User: My target is an HMA domain-containing protein from Cytophagales, possibly just one domain of it.

Target sequence: MDKQIKFKTNVKCGACVAGITPAMDNLKAKHWEVDLTSPDRILTVQGEIKPEEIKAALDRSGYKGESI

Starting nanobody: QVQLQESGGGLVQAGGSLRLSCAASGHTFDVYAFGWFRQAPGKEREFVGAIIWGSGSTSYADSVKDRFTISRDNAKNTVYLEMNNLKPEDTAVYYCAASARITNRLRDESAYNYWGQGTQVTVSS

A model of the two together, with the target as the first chain:
Amino acid sequence: MDKQIKFKTNVKCGACVAGITPAMDNLKAKHWEVDLTSPDRILTVQGEIKPEEIKAALDRSGYKGESI
Amino acid sequence: QVQLQESGGGLVQAGGSLRLSCAASGHTFDVYAFGWFRQAPGKEREFVGAIIWGSGSTSYADSVKDRFTISRDNAKNTVYLEMNNLKPEDTAVYYCAASARITNRLRDESAYNYWGQGTQVTVSS
Repeated sequence: MDKQIKFKTNVKCGACVAGITPAMDNLKAKHWEVDLTSPDRILTVQGEIKPEEIKAALDRSGYKGESI
Repeated sequence: QVQLQESGGGLVQAGGSLRLSCAASGHTFDVYAFGWFRQAPGKEREFVGAIIWGSGSTSYADSVKDRFTISRDNAKNTVYLEMNNLKPEDTAVYYCAASARITNRLRDESAYNYWGQGTQVTVSS
């Protein structure tokens, strides 16, 4: 029902991520999060959001990401 | 693994103040935020407030806004909950929690990876 899209990212630490929050909030996703316990720093996005929109938001934040 | 230990709970009269502590140990490098939750007898556990560790930015449930303050001590890996003007309805077990997820949903229990055992706060009238 709800789509869930995952990206591997190069997000490093929780304190370093001020820029990602505005970009992710602008997507108007139902939910998003970055799992810092994952070595791949998995970004999960739920909602009617296309992978290319997520990639663009990561790029604007200065991060890299790869759809899984 | 992150371990959390709450302390500072007890009995206090209505209108009084109390400060809870949450000491964190283990792999705290990956912690994004700390949260405080509480559970009164016969009720579901509810959000109290959260602090984003890196920035110090805080947020609070409406029921405690302006009465409770969350602060941190980076050197001690400790988060505090300062509770002022306490009311009998504040009586609950208070839990400290830590999130290793960057998210805008810190009010949600599912955002938190690690939990303390809880400390009892009782407010008498």

Where does the nanobody sit?

Advisor: It covers a target strand, from His31 into the loop at Leu36, and the start of a neighbouring helix, with both chains numbered sequentially. In the binder's CDR3 loop, Ala100 and Ile102 form backbone hydrogen bonds with target Leu36 and Val34. All structures and outcomes here are computed rather than measured, with each effect reflecting how a prediction model rates the interface.

User: What happens with glutamate in place of the binder's Asp30, proline in place of Tyr32 and methionine in place of Thr103?

Advisor: Predicted affinity falls. Asp30 had a salt bridge to target Arg41, and Tyr32 lay against target Gly14. Proline may distort CDR1, but the variant cannot be placed reliably, so its contacts are unknown.

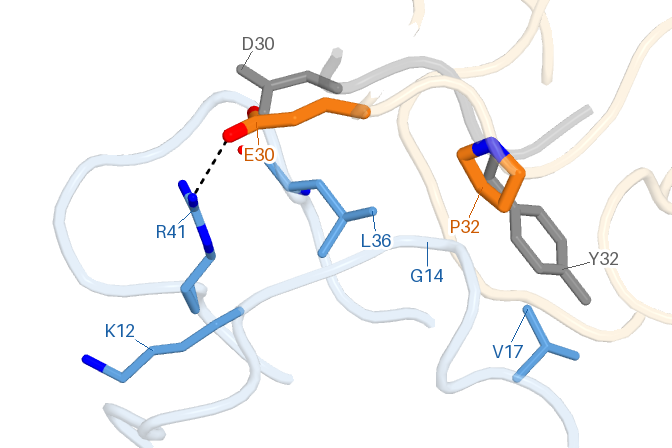
Proline in place of Tyr32 and glutamate in place of Asp30, with old side chains gray, new ones orange, and target residues including Gly14 and Arg41 blue. Only one of the repeated predictions is pictured each time, with dashes for its possible hydrogen bonds; some don't hold up in repeat predictions, and the text doesn't count them.

User: And isoleucine in place of both Phe29 and Gly54, with glutamine in place of Tyr114?

Advisor: The predicted effect is negative. Phe29 rested on target Cys13, while the other two only grazed the target. With the new pose uncertain, the contacts single out no cause.

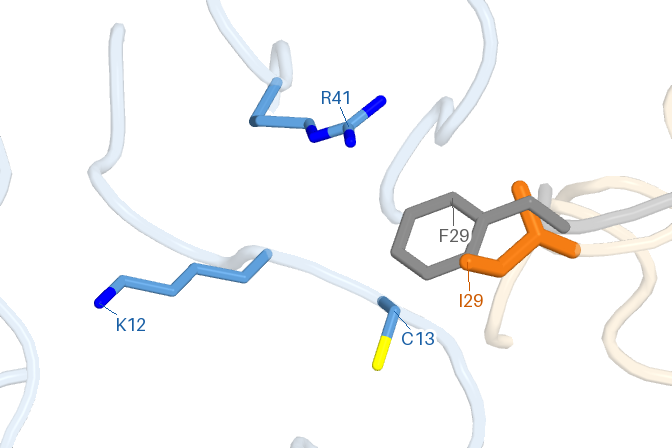
Isoleucine in place of Phe29, near target Lys12, Cys13 and Arg41.

User: What about tryptophan in place of Ala100, asparagine in place of Thr103 and histidine in place of Asn104?

Advisor: Predicted affinity is lower. Ala100 bonded to target Leu36 through its backbone, and Asn104 hydrogen-bonded to target Asp25. No dependable pose emerges, perhaps because CDR3 fits the strand less well.

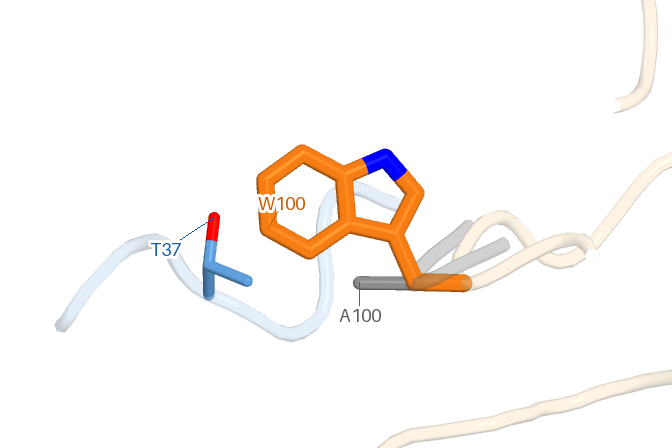
Tryptophan in place of Ala100, near target Thr37.

User: Glycine in place of Asp30, with valine in place of both Tyr32 and Thr103?

Advisor: This is a predicted loss. Glycine cannot keep the salt bridge to target Arg41, and valine lacks the ring that met target Gly14. Either might matter, but the new arrangement is unresolved.

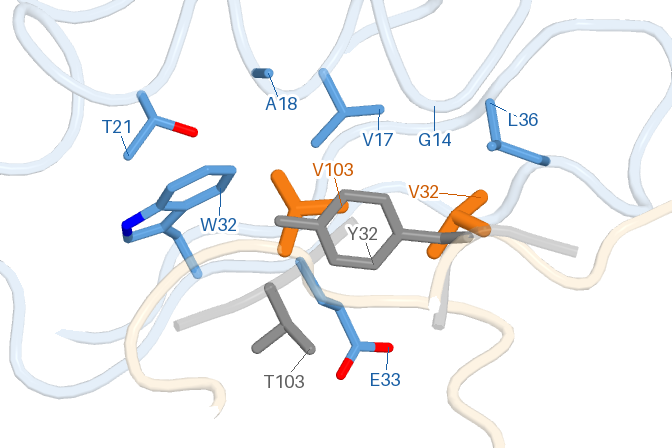
Valine in place of Tyr32 and Thr103, near target Gly14, Val17, Trp32 and Glu33.

User: Valine in place of Asn104 and histidine in place of Arg105?

Advisor: Predicted affinity falls. Valine's side chain cannot hydrogen-bond to target Asp25, and Arg105 had leaned on target His31. The model is too unsure to show what replaces those contacts.

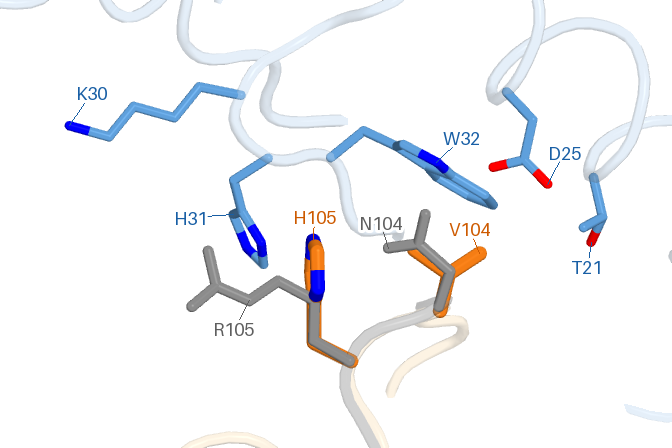
Valine in place of Asn104 and histidine in place of Arg105, overlaid on the earlier pose near target Asp25 and His31.

User: Tryptophan in place of both Asp30 and Arg105, with aspartate in place of Arg101?

Advisor: Predicted affinity is lower, leaving the starting nanobody as the best design so far. Arg101 formed a salt bridge with target Glu33, which aspartate might repel, though there is no trustworthy pose to check.

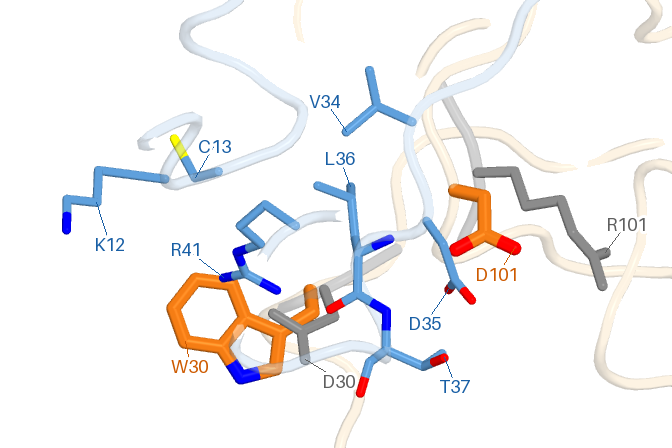
Tryptophan in place of Asp30 and aspartate in place of Arg101, overlaid on the earlier pose near target Asp35 and Arg41.

User: Serine in place of Arg105 and aspartate in place of Asn113?

Advisor: Predicted affinity rises, and both changes carry forward. Ser105 hydrogen-bonds to target His31, where arginine only packed, while Asp113 makes no lasting contact. Binder Asn104 trades its bond to target Asp25 for contact with His31 and a backbone bond to Trp32, and binder Ile102 shifts its packing from target Val34 to Ile20. The smaller serine may let CDR3 settle along the strand, although this trial does not isolate it.

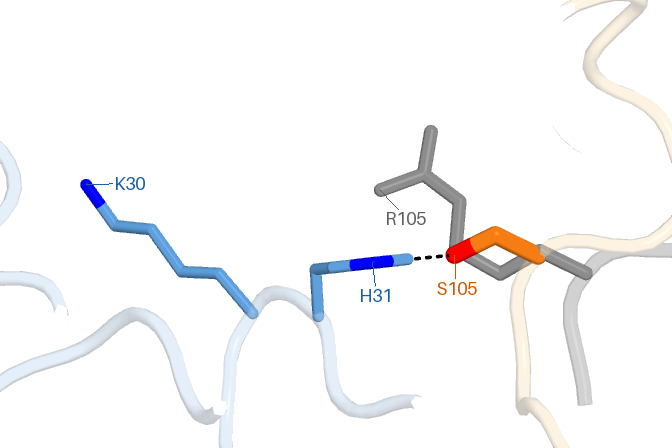
Serine in place of Arg105, near target Lys30 and His31.

User: From there, valine in place of Phe29 and methionine in place of Asn104?

Advisor: The predicted loss is large. Phe29 touched target Cys13, and Asn104 hydrogen-bonded to the backbone of target Trp32. Methionine lacks asparagine's polar amide, a plausible cause, but the variant's placement is unclear.

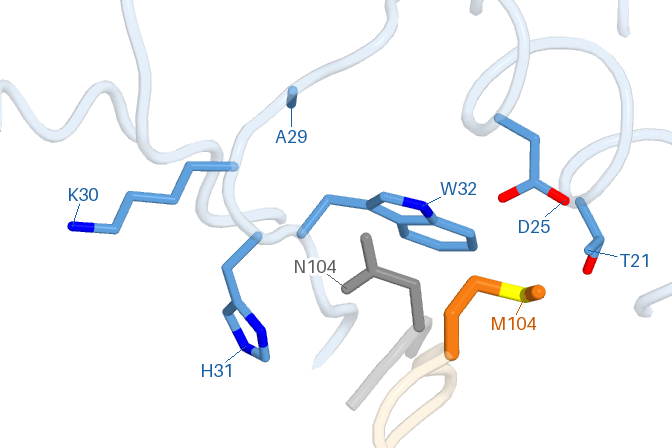
Methionine in place of Asn104, near target His31 and Trp32.

User: Alanine in place of Phe29, serine in place of Gly54 and lysine in place of Arg101?

Advisor: Predicted affinity is about the same, and none is kept. Ala29 loses the packing on target Cys13, and Lys101 touches target Glu33 without the salt bridge. New contacts, from Ser54 to target Ala15 and Tyr32 to target Val17, may compensate.

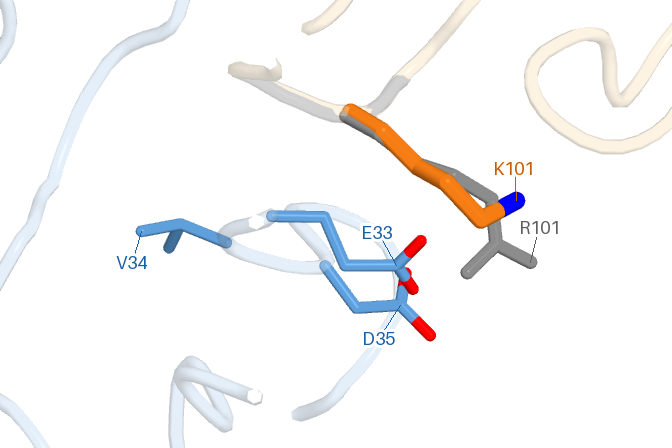
Lysine in place of Arg101, near target Glu33 and Asp35.

User: Tyrosine in place of Asp30, glutamate in place of Ala100 and arginine in place of Asn104?

Advisor: Predicted affinity falls sharply. The changes remove the charge paired with target Arg41 and the amide beside target Trp32, and add an acid near an already acidic strand. Any could contribute, as no credible pose emerges.

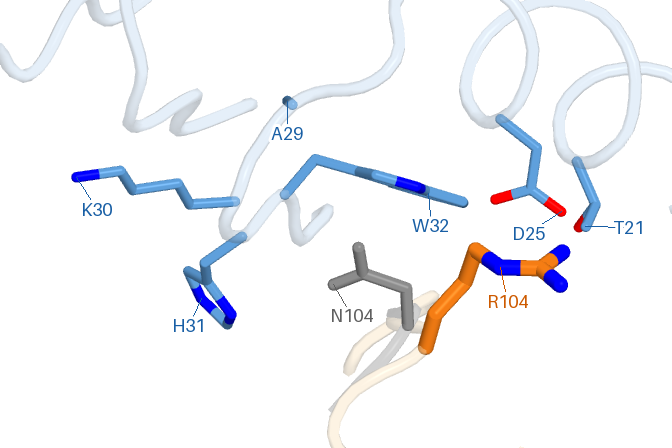
Arginine in place of Asn104, overlaid on the earlier pose near target His31 and Trp32.

User: Serine in place of Gly54, methionine in place of Ala100 and glutamine in place of Ala111?

Advisor: A predicted gain makes this the best design so far. Met100 keeps the backbone bond to target Leu36 and adds packing against Thr37. Gln111 reaches target His31 and hydrogen-bonds to Glu33, where alanine had no steady contact, while Ser54 only brushes the helix. Longer side chains along the strand may outweigh CDR1's loosened hold on target Cys13, Leu36 and Arg41.

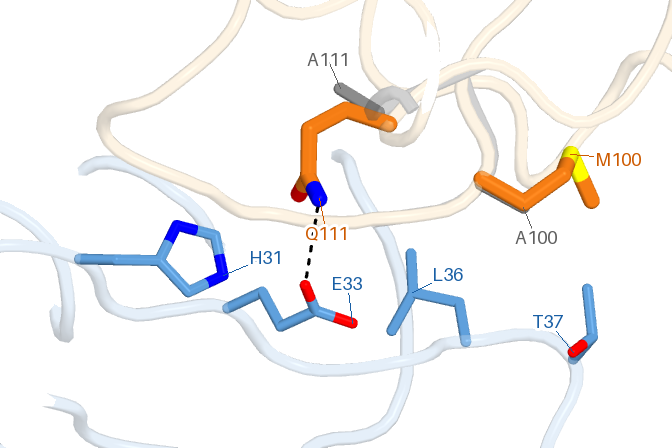
Methionine in place of Ala100 and glutamine in place of Ala111, near target His31, Glu33, Leu36 and Thr37.

User: Leucine in place of Tyr32 and aspartate in place of Asn104?

Advisor: Predicted affinity is far lower. Tyr32 sat against target Val17, and Asn104 bonded to the backbone of target Ala29 and Trp32. Aspartate has asparagine's shape, but its side chain cannot donate hydrogen bonds. That may explain the loss, though the new pose is unreliable.

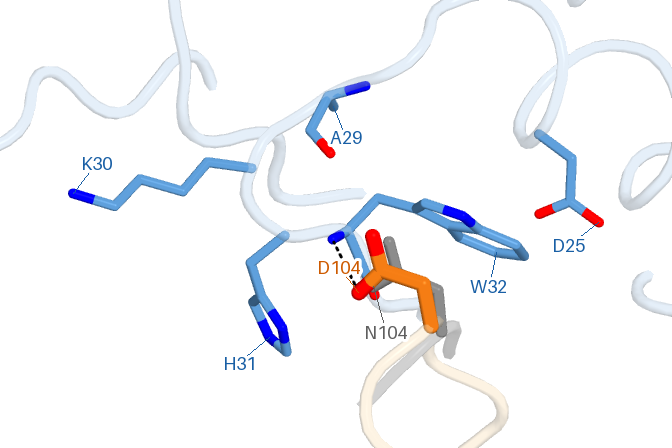
Aspartate in place of Asn104, near target Ala29 and Trp32.

User: Alanine in place of Phe29, glutamate in place of Asp30 and asparagine in place of Tyr32?

Advisor: The predicted effect is roughly neutral, so these are not kept. Glu30 restores a salt bridge to target Arg41, while Asn32 only skims target Val17 and Ile102 loses packing against target Val34. These shifts may cancel out.

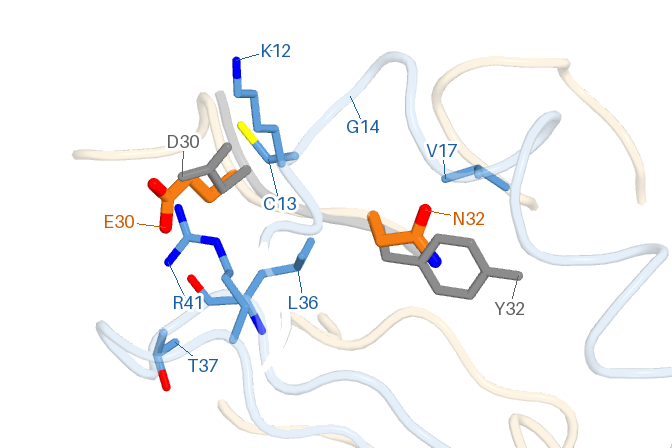
Glutamate in place of Asp30 and asparagine in place of Tyr32, near target Val17 and Arg41.

User: Phenylalanine in place of both Tyr32 and Ser105, with arginine in place of Asn104?

Advisor: There is a large predicted loss. Asn104 and Ser105 supplied hydrogen bonds to target Ala29, His31 and Trp32. Bulky replacements probably fit poorly there, but their contacts cannot be assigned.

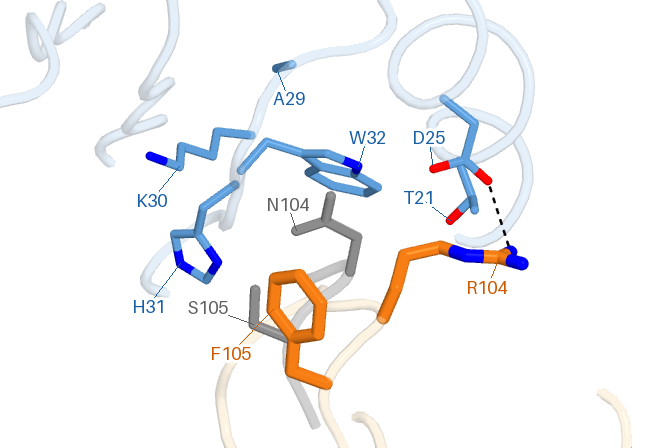
Arginine in place of Asn104 and phenylalanine in place of Ser105, near target Ala29, His31 and Trp32.

User: Proline in place of Ile102 and threonine in place of Ser105?

Advisor: The predicted effect is strongly negative. Ile102 nestled among target Val17, Ile20, Trp32, Val34 and Leu36. Proline lacks a backbone NH and could break the pairing with Val34, while threonine might disturb the bond to target His31. No convincing pose separates these possibilities.

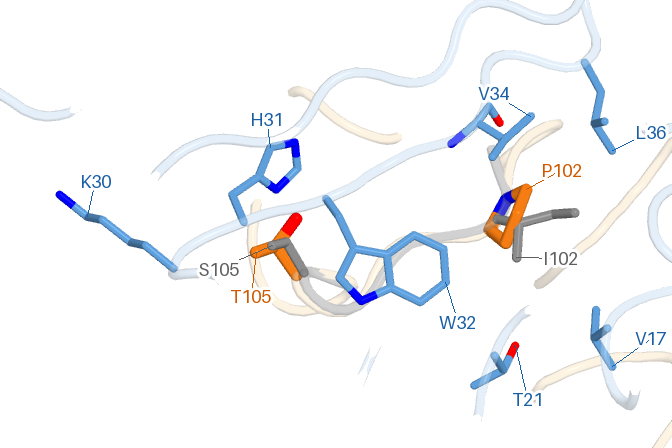
Proline in place of Ile102 and threonine in place of Ser105, overlaid on the earlier pose near target Val17, His31 and Val34.

User: Asparagine in place of both Tyr32 and Asp113, with tyrosine in place of Arg101?

Advisor: Predicted affinity is higher, and all three stay. Tyr101 gives up the salt bridge and lies against target Glu33 and Asp35. Asn32 and Asn113 make only glancing contacts. Binder Ile52 now meets target Val17, and Ile102 gains packing on target Cys16 while losing it on Val34. The ring may suit the strand's surface, and the smaller Asn32 may make room for Ile52, but no change earns the credit alone.

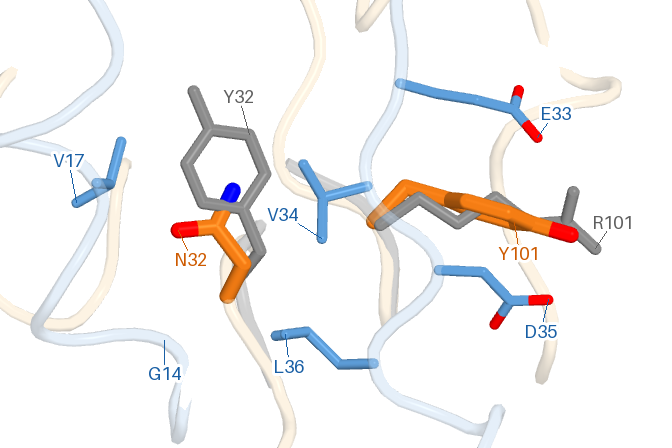
Tyrosine in place of Arg101 and asparagine in place of Tyr32, near target Val17, Glu33 and Asp35.

User: Which design is best overall?

Advisor: The one from that trial: QVQLQESGGGLVQAGGSLRLSCAASGHTFDVNAFGWFRQAPGKEREFVGAIIWSSGSTSYADSVKDRFTISRDNAKNTVYLEMNNLKPEDTAVYYCAASMYITNSLRDESQYNYWGQGTQVTVSS

It differs from the start by Asn32, Ser54, Met100, Tyr101, Ser105 and Gln111. Its predicted affinity is far higher, with moderate confidence in the modelled interface.

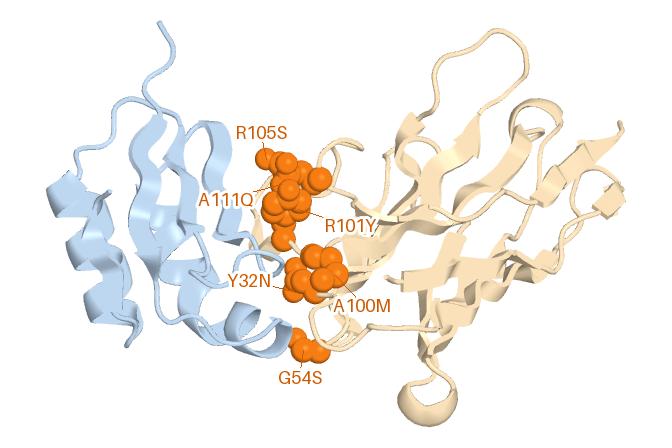
The final complex, with the target pale blue, the binder pale orange and side chains that differ from the start as orange spheres.

User: What does this target want from a binder?

Advisor: The predictions favor a CDR3 that follows the target's strand, with binder positions 100, 102 and 104 pairing with the backbone of target Leu36, Val34 and Trp32. They favor hydrophobic isoleucine at 102, between helix and strand, and compact hydrogen-bonding residues at 104 and 105. Every variant lacking Asn104 shows a predicted loss, though always alongside other changes.

Around this core, the best design uses methionine at 100 and tyrosine at 101 for packing, glutamine at 111 for a hydrogen bond to target Glu33, and isoleucine at 52 against target Val17. The original salt bridges and CDR1 rings appear dispensable in the later designs. Within the limits of combined changes, the predictions argue against proline at 102, acids at 100 or 101, aromatic rings at 105 and replacing Asn104.